# A nanobody against a helix and strand surface of a DUF3489 protein

A proline sits on one strand of the target, a DUF3489 domain-containing protein, and the starting nanobody gathered a tyrosine, a leucine and a tryptophan around its ring. The site also takes in a hydrophobic helix face and two lysines. All structures and changes in binding described here were computed rather than measured.

Target sequence, possibly one domain of the protein: MPPRNPTQDELLALLDKLPCGGTAQELVTGLACSGTKLKQLLVPLIVAGEVFSEPIRHPATGKPTNVFKRKRND

Starting nanobody: EVQLVESGGGLVQAGGSLGLSCSASGLISIFIEMGWYRQAPGKQREFVARINLNGRTDYADTVKGRFTISRDNAKNTVYLQMNSLKPEDTAVYYCSSLDYDLDLYWGQGTLVTVSS

Modelled complex:
């Protein structure tokens, strides 16, 4: 069976369901893909400005982390 | 190890201008996103401005039209030009950078004080 290979559109659709964004771990889980695959999808979107990062304190651990959000219409 | 160092902070009168810069030291990498945040005493850190590798920018509503973010990729440096400064802009300003591995880096901050 080929491994799951999500697309950028699937990533964007997942982010649309996450108004507060998602950590890399949450996105890996939601797409059922590797961390390497997630980076391959996310980096071009961040470079283009369609996705951005936001630093937060993780609500469960209190540690610094970042979430990724889809840029919304102005 | 990557370290971000801010500079340019200081005391300025209301209505004045100040330019901040933030340079990376250590291993040189390309940052896909760079930005500025600020924290006033007793408040949570807030977003100020962001610039991606393609040069697109975003600003907090409170600074739009007064602040301009830019970057120099050859120097791994991000700048914040602050014009028409107000006392409420008084804060410690922090730069941030995100690399291709999605690792986030922070500077130690530079204090900007705007007197009335």
């Amino acid at each position: 069976m080929p491994p799951r290979n999500p697309t950028q559109d699937e990533l964007l659709a997942l982010l649309d369901k996450l108004p507060c964004g998602g950590t890399a771990q949450e996105l890996v889980t939601g797409l059922a893909c590797s961390g390497t695959k997630l980076k391959q999808l996310l980096v071009p979107l961040i470079v283009a400005g369609e996705v951005f990062s936001e630093p937060i304190r993780h609500p469960a651990t209190g540690k610094p982390t970042n979430v990724f959000k889809r840029k919304r219409n102005d | 190890e990557v370290q971000l160092v801010e500079s340019g902070g200081g005391l300025v009168q209301a209505g004045g201008s100040l330019g901040l810069s933030c340079s990376a030291s250590g291993l040189i990498s390309i940052f896909i996103e760079m930005g500025w945040y600020r924290q006033a005493p007793g408040k949570q850190r807030e977003f100020v401005a962001r610039i991606n590798l393609n040069g697109r920018t975003d600003y907090a509503d409170t600074v739009k039209g007064r602040f301009t973010i830019s970057r120099d990729n050859a120097k791994n440096t991000v700048y914040l030009q602050m014009n028409s400064l107000k006392p409420e802009d008084t804060a410690v300003y922090y730069c941030s950078s995100l690399d291709y591995d999605l690792d986030l880096y922070w500077g130690q901050g530079t204090l900007v004080t705007v007197s009335s």

Numbering runs sequentially along each chain, without an antibody scheme. Residues belong to the binder unless marked as the target's. Each mutant was built on the current lead, the best design up to that point.

## CDR3 on the helix, with CDR2 alongside

The first mutant combined Asp58 to Glu in CDR2 with Leu98 to Ser in CDR3. Asp58 had formed a salt bridge with target Lys71, and Leu98 had rested against target Ile46. The pair was flagged as probably looser in predicted binding than the starting design. Glu58 kept the bridge, while Ser98 only grazed target Ser53 and Asn66. Lost hydrophobic bulk is the likelier cause, though neither substitution was tested alone.

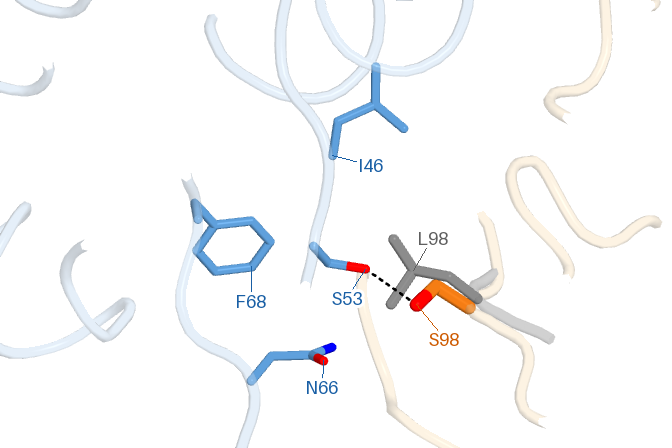
Leu98 to Ser near target Ile46, Ser53 and Asn66, with the old side chain gray, the new one orange and target residues blue. Here and below, any dashes link polar atoms that lie close in one sampled model; only those that persist from model to model count as bonds in the text.

Next came Asn54 to Arg, Asp58 to Asn, Leu98 to Phe and Asp101 to Tyr. Asn54 had hydrogen-bonded to the backbone of target Val47, and the aspartates had paired with target Lys71 and Lys39. As long as this set was included, the binder was expected to fall far behind the current lead. Phe98 reached target Ile46, Ser53 and Phe68, but both salt bridges and the Asn54 hydrogen bond vanished, plausibly outweighing the added packing.

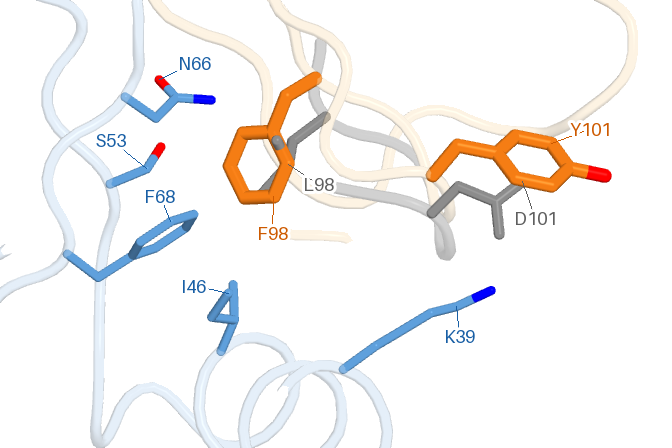
Leu98 to Phe and Asp101 to Tyr, with target Lys39, Ile46, Ser53 and Phe68.

Another mutant carried Leu53 to Phe, Leu98 to Tyr, Leu102 to Ile and Leu104 to Tyr. These leucines had covered much of the target's helix face, along with its Phe68 and Pro55. Under these substitutions, predicted binding was far worse. No reliable pose emerged, so crowding by the larger rings is only a guess.

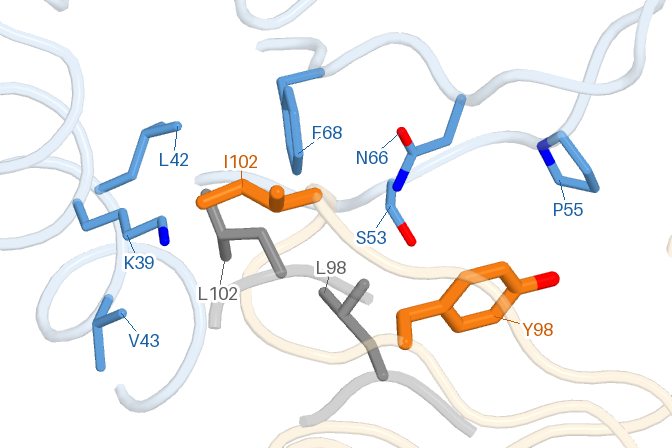
Leu102 to Ile and Leu98 to Tyr laid onto the earlier pose, near target Lys39, Leu42 and Phe68.

## CDR2 between target Phe52 and the helix end

Arg50 to Asp reversed the charge of a side chain that had lain against target Phe52. Following this substitution, modelled binding was greatly reduced. Asp50 gained a salt bridge to target Lys71 but left the aromatic ring. A short carboxylate probably could not replace arginine's long packing surface, so a new charge pair was no guarantee of progress.

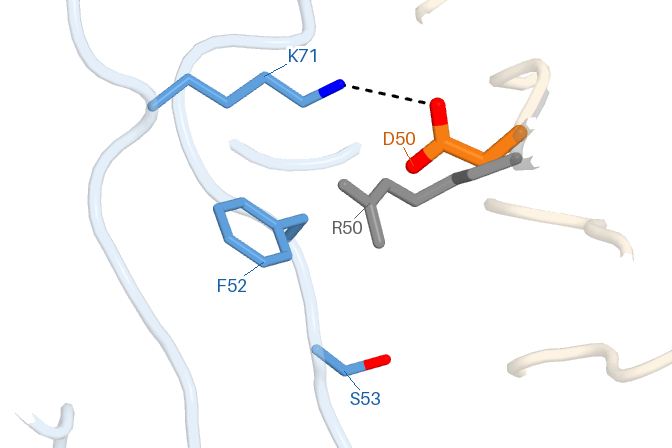
Arg50 to Asp, with target Phe52, Ser53 and Lys71.

Arg50 to Pro put a compact ring at the same contact. Its predicted effect was to weaken binding. Pro50 still touched target Phe52, but Asp58 lost its salt bridge and sat near the like-charged target Asp74. Proline's constrained backbone may have displaced neighbouring residues.

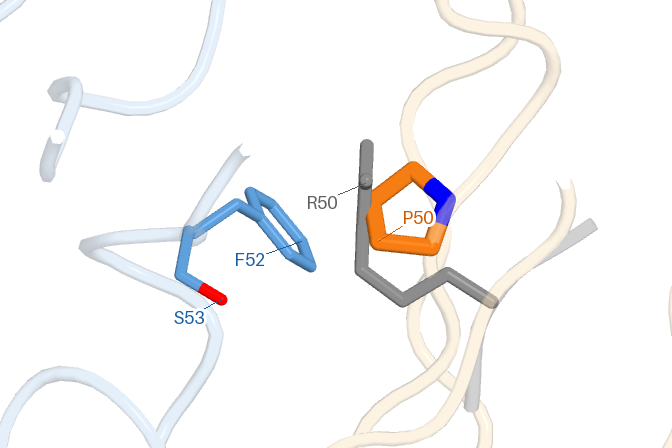
Arg50 to Pro beside target Phe52 and Ser53.

Asn54 to Gln lengthened the amide that had both touched and hydrogen-bonded to target Val47. Against the current lead, the prediction was a tie. Gln54 kept only the packing, Leu98 slipped off target Ile46, and Asn52 gained a bond to that isoleucine's backbone. These changes may have balanced, and the starting design remained the lead.

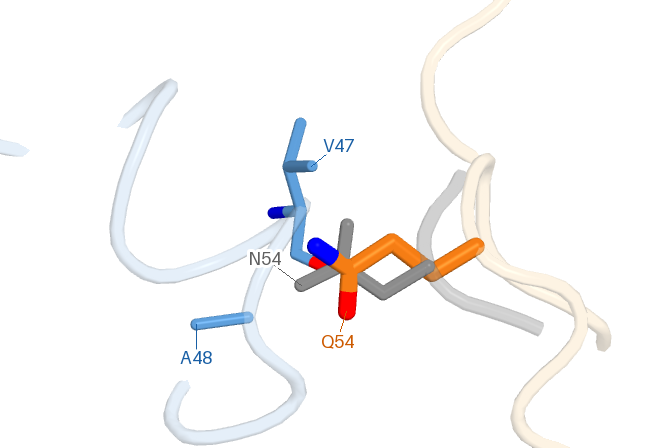
Asn54 to Gln beside target Val47 and Ala48.

Asn52 to Ser and Leu53 to Phe altered two neighbours of target Val47, the first bonded to its backbone and the second packed against it. This pair was flagged as probably tighter in predicted binding, and the mutant became the current lead. Both contacts survived, although Asn54 lost its hydrogen bond. A smaller donor beside a broader hydrophobic ring may fit the helix end better, but the contacts did not clearly explain the gain.

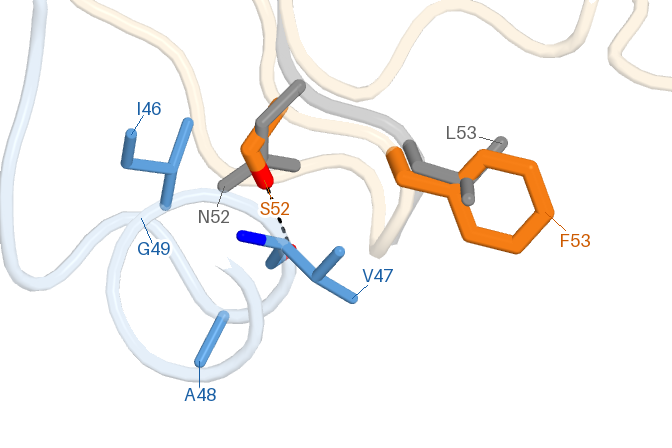
Asn52 to Ser and Leu53 to Phe around target Ile46, Val47, Ala48 and Gly49.

## The strands around target Pro55

Thr57 to Ile, Ser96 to Phe, Tyr100 to Gln and Leu104 to Gln arrived together. Thr57 had made a backbone hydrogen bond to target Lys71, Ser96 had no steady partner, Tyr100 had leaned on target Val43, and Leu104 by now only brushed the strands. With these included, the binder was predicted to outbind the current lead, and all four were carried forward.

Phe96 met target Pro55. Gln104 lay against target Pro55, Pro64 and Asn66, hydrogen-bonding to that asparagine and to the backbone of target Thr65. Leu102 added a backbone bond to target Asn66, while Ile57 and Gln100 made only glancing contact. Aromatic rings pack well against proline, and an amide can both donate and accept hydrogen bonds, so positions 96 and 104 are plausible contributors, though neither was isolated.

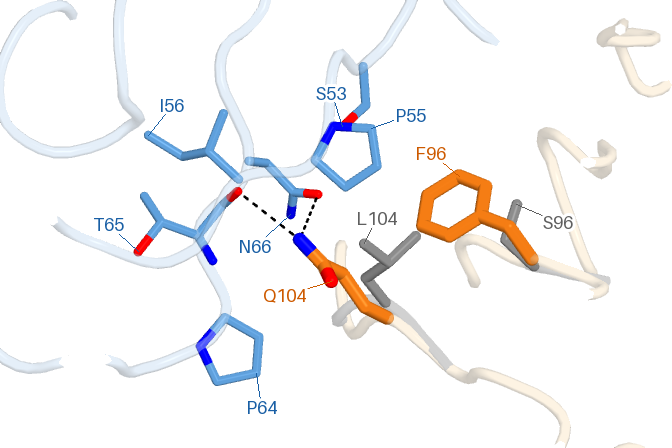
Leu104 to Gln and Ser96 to Phe, with target Pro55, Pro64, Thr65 and Asn66.

## CDR1 and the contacts on either side

Ile32 to Trp in CDR1 came with Arg50 to Tyr, Asp58 to Glu and Asp101 to Ala. Ile32 had nestled among target Val43, Ile46 and Val47; the others had met target Phe52, Lys71 and, faintly, Lys39. Under this combination, computed binding was much worse. The complex could not be placed with confidence. Tryptophan may be too bulky for that patch, but the cause remained unresolved.

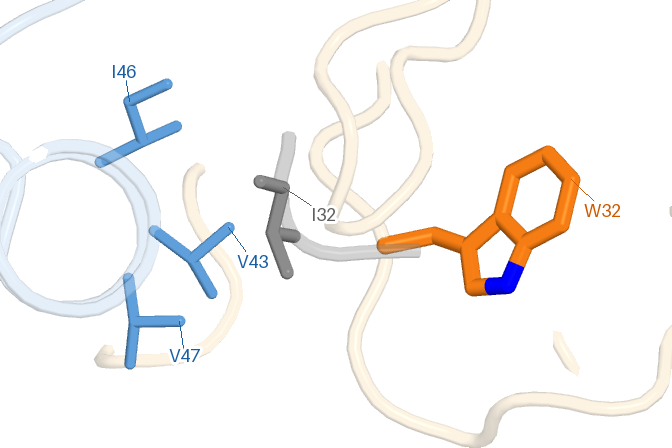
Ile32 to Trp laid onto the earlier pose, with target Val43, Ile46 and Val47.

Met34 to Arg changed a CDR1 residue with no lasting target contact. Following it, predicted binding was reduced. Arg34 found no partner either, and Leu102 lost its backbone bond to target Asn66. This position usually points into an antibody domain's core, where a charge could disturb the support for the loops.

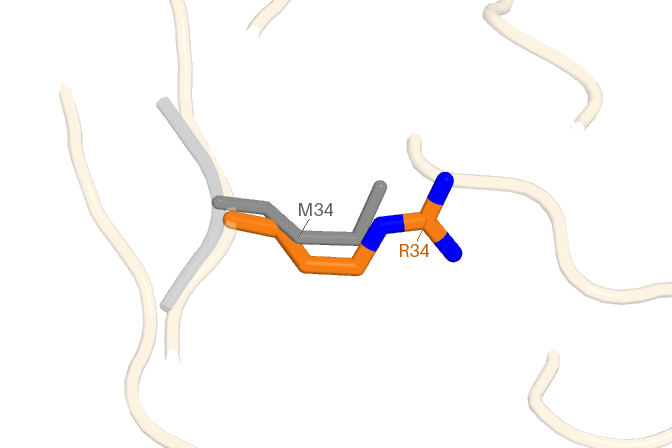
Met34 to Arg, with no target residue close enough to draw.

Phe53 to Leu and Ile57 to Thr, both reversions, accompanied Asp58 to Thr and Gln104 to Val. The CDR2 residues had touched target Val47 and Lys71, and Gln104 had bonded to the strand. What this set did to modelled binding was weaken it. Thr58 traded the salt bridge for a hydrogen bond, Val104 retained only packing against target Asn66, and Phe96 left target Pro55. Valine lacks glutamine's reach and amide, which probably contributed.

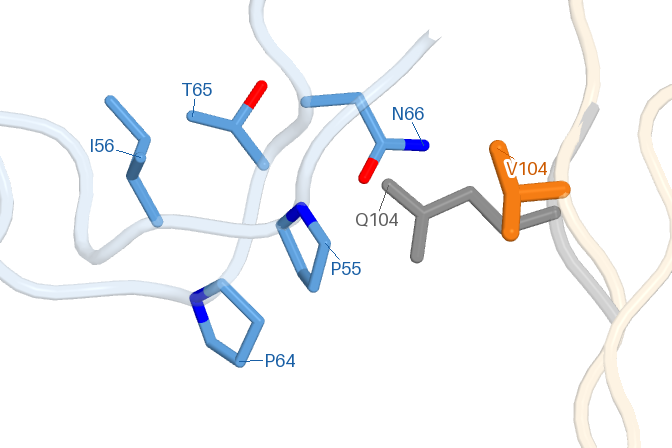
Gln104 to Val, with target Pro55, Pro64, Thr65 and Asn66.

Glu33 to Gln neutralised a CDR1 residue that had touched target Phe52 and bonded to the backbone of target Ser53. Against the current lead, the predicted advantage went to the mutant, which took its place. Gln33 kept both interactions and added packing against that serine. A neutral amide probably costs less to remove from water than a carboxylate, and it can also donate hydrogen bonds to a strand's backbone.

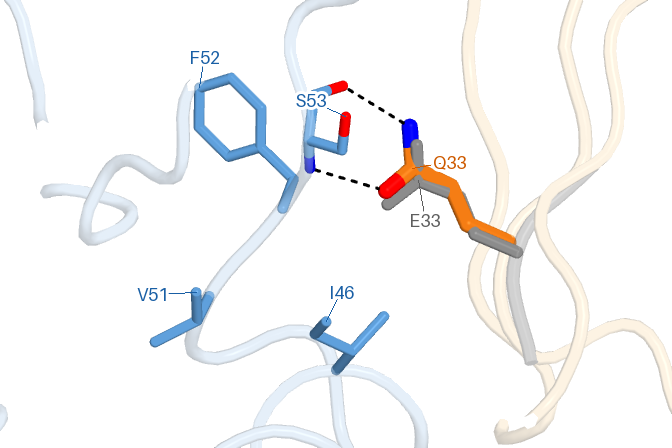
Glu33 to Gln, with target Ile46, Phe52 and Ser53.

Phe53 to Arg, Asn54 to Ser, Phe96 to Ser and Gln104 to Glu followed. The first two residues had contacted target Val47, and the other two target Pro55. The prediction flagged this mutant as probably looser than the current lead. Arg53 and Ser54 stayed on the helix end, but Ser96 lost the proline and Glu104 kept only its bond to target Asn66. Thinner contact with the strands is a reasonable explanation.

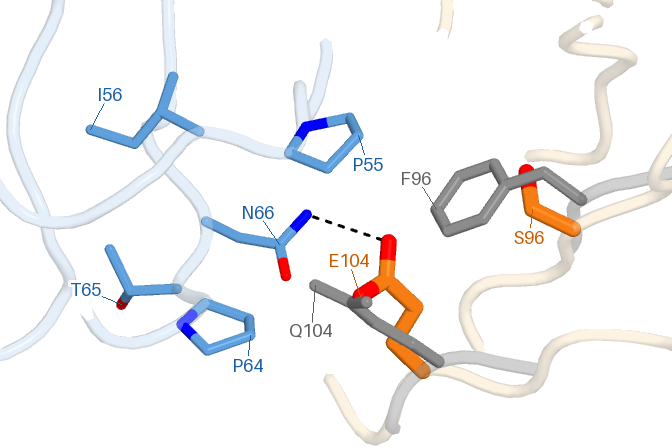
Gln104 to Glu and Phe96 to Ser, with target Pro55, Thr65 and Asn66.

Gln33 to Arg was paired with Asn54 to Ser. Gln33 had sat against target Phe52 and Ser53, and Asn54 against target Val47 and Ala48. As long as both substitutions were present, the binder was expected to underperform the current lead by a wide margin. There was no trustworthy pose to inspect. Since glutamine had also beaten glutamate, position 33 may disfavor either charge, although Ser54 could share the blame.

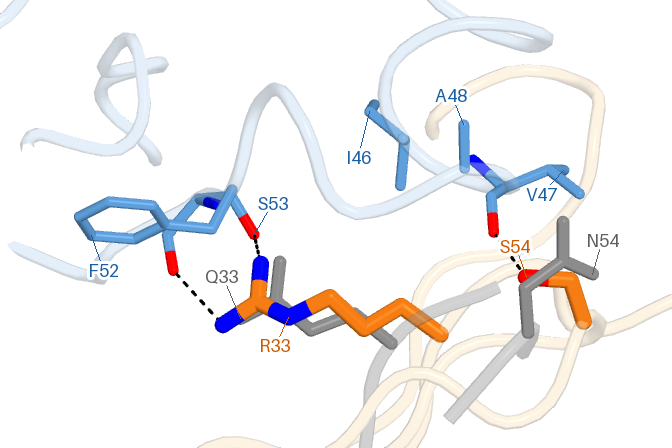
Gln33 to Arg and Asn54 to Ser, with target Val47, Ala48, Phe52 and Ser53.

## The helix face and the target Lys71 loop

Gln100 to Asp placed a charge where CDR3 had only skimmed target Lys39 and Val43. Under this substitution, predicted binding was essentially unaffected, and Gln100 stayed. Asp100 was just as peripheral and formed no salt bridge, suggesting that the position mostly faced water.

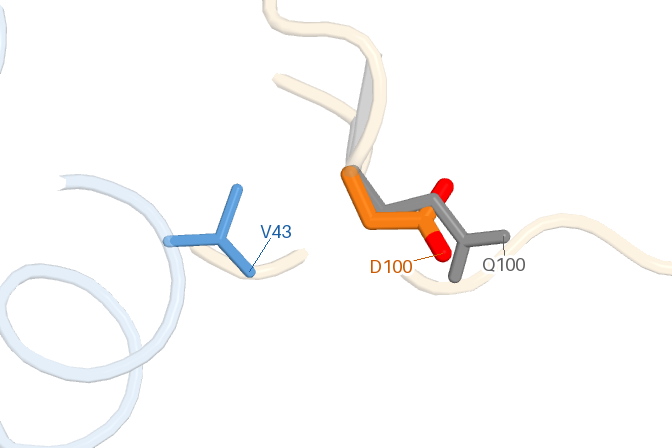
Gln100 to Asp near target Val43.

Ser52 to Asn and Phe96 to Val changed the residues meeting the target's Val47 backbone and Pro55 ring, respectively. Following the pair, computed binding was reduced. Asn52 actually added contacts with target Ile46 and Gly49, and Val96 still touched the proline, so the contacts alone did not explain the loss. Valine's smaller surface or a poorer fit of asparagine could each have mattered.

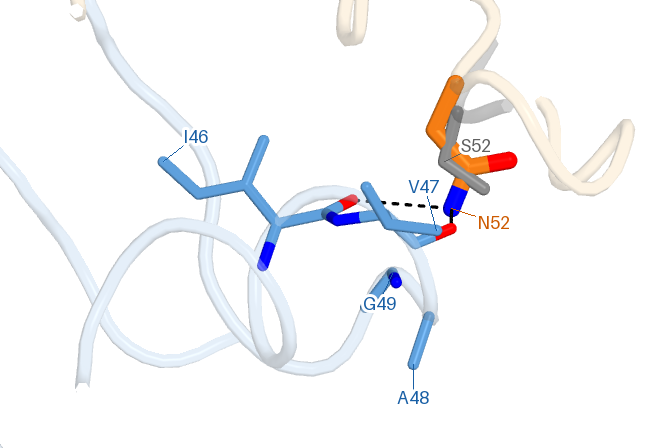
Ser52 to Asn, with target Ile46, Val47 and Gly49.

Asp58 to Ala and Leu98 to Ala trimmed the partners of target Lys71 and Ile46. Their predicted effect was to weaken binding sharply. Neither alanine held a contact, and Ile57, Leu102 and Gln104 each lost a hydrogen bond. Removing the salt bridge and the hydrophobic bulk together apparently loosened the wider interface.

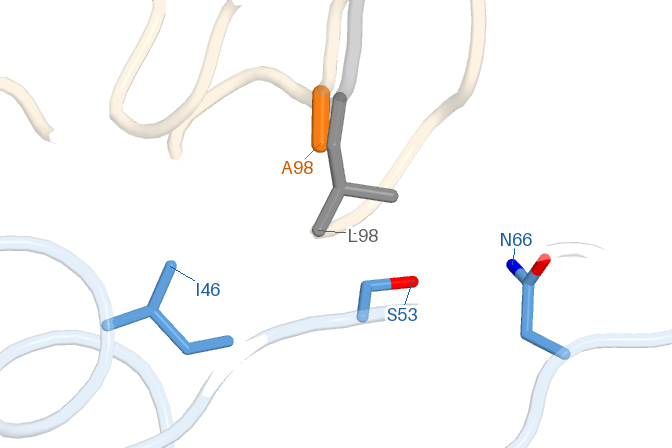
Leu98 to Ala, with target Ile46, Ser53 and Asn66.

Ile57 to Gly removed the side chain from a residue whose backbone had bonded to target Lys71. Mutant and current lead were about level in predicted binding, and Ile57 was retained. Gly57 made the same bond, which likely explains why the side chain was dispensable.

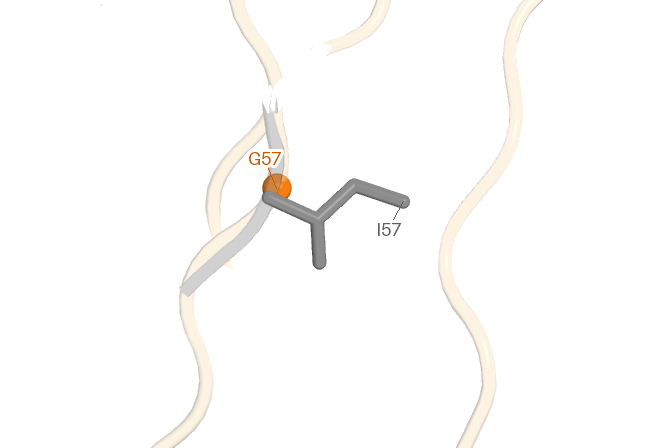
Ile57 to Gly, with no target residue near enough to be shown.

## The whole interface

The best design was the lead established by Glu33 to Gln, which also carried Ser52, Phe53, Ile57, Phe96, Gln100 and Gln104. Its interface was modelled with confidence, and it was predicted to bind far better than the starting nanobody.

Final sequence: EVQLVESGGGLVQAGGSLGLSCSASGLISIFIQMGWYRQAPGKQREFVARISFNGRIDYADTVKGRFTISRDNAKNTVYLQMNSLKPEDTAVYYCFSLDQDLDQYWGQGTLVTVSS

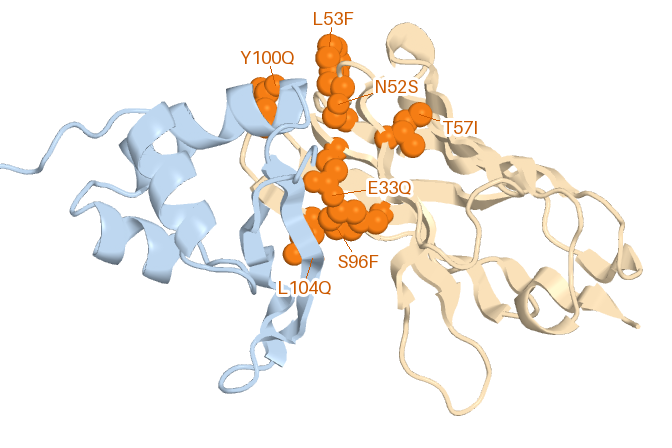
The final complex, with the target pale blue, the binder pale orange and side chains that differ from the start as orange spheres.

The predictions favored hydrophobic cover for the target's helix from Ile32, Phe53, Leu98 and Leu102, with a small donor, Ser52, bonding to the backbone at its end. Along the strands they favored neutral amides at 33 and 104, with the cleanest evidence at 33. The aromatic Tyr37, Phe96 and Trp106 surrounded target Pro55. Arg50 lay against target Phe52 and paired with target Glu54, while Asp58 supplied an acid for target Lys71.

Positions 54, 57 and 100 tolerated the single substitutions tried. The predictions argued directly against aspartate or proline at 50 and arginine at 34. Less directly, because other substitutions came along, they argued against arginine at 33, tryptophan at 32, valine or glutamate at 104, losing the acid at 58, and replacing Leu98 with either a small or an aromatic side chain.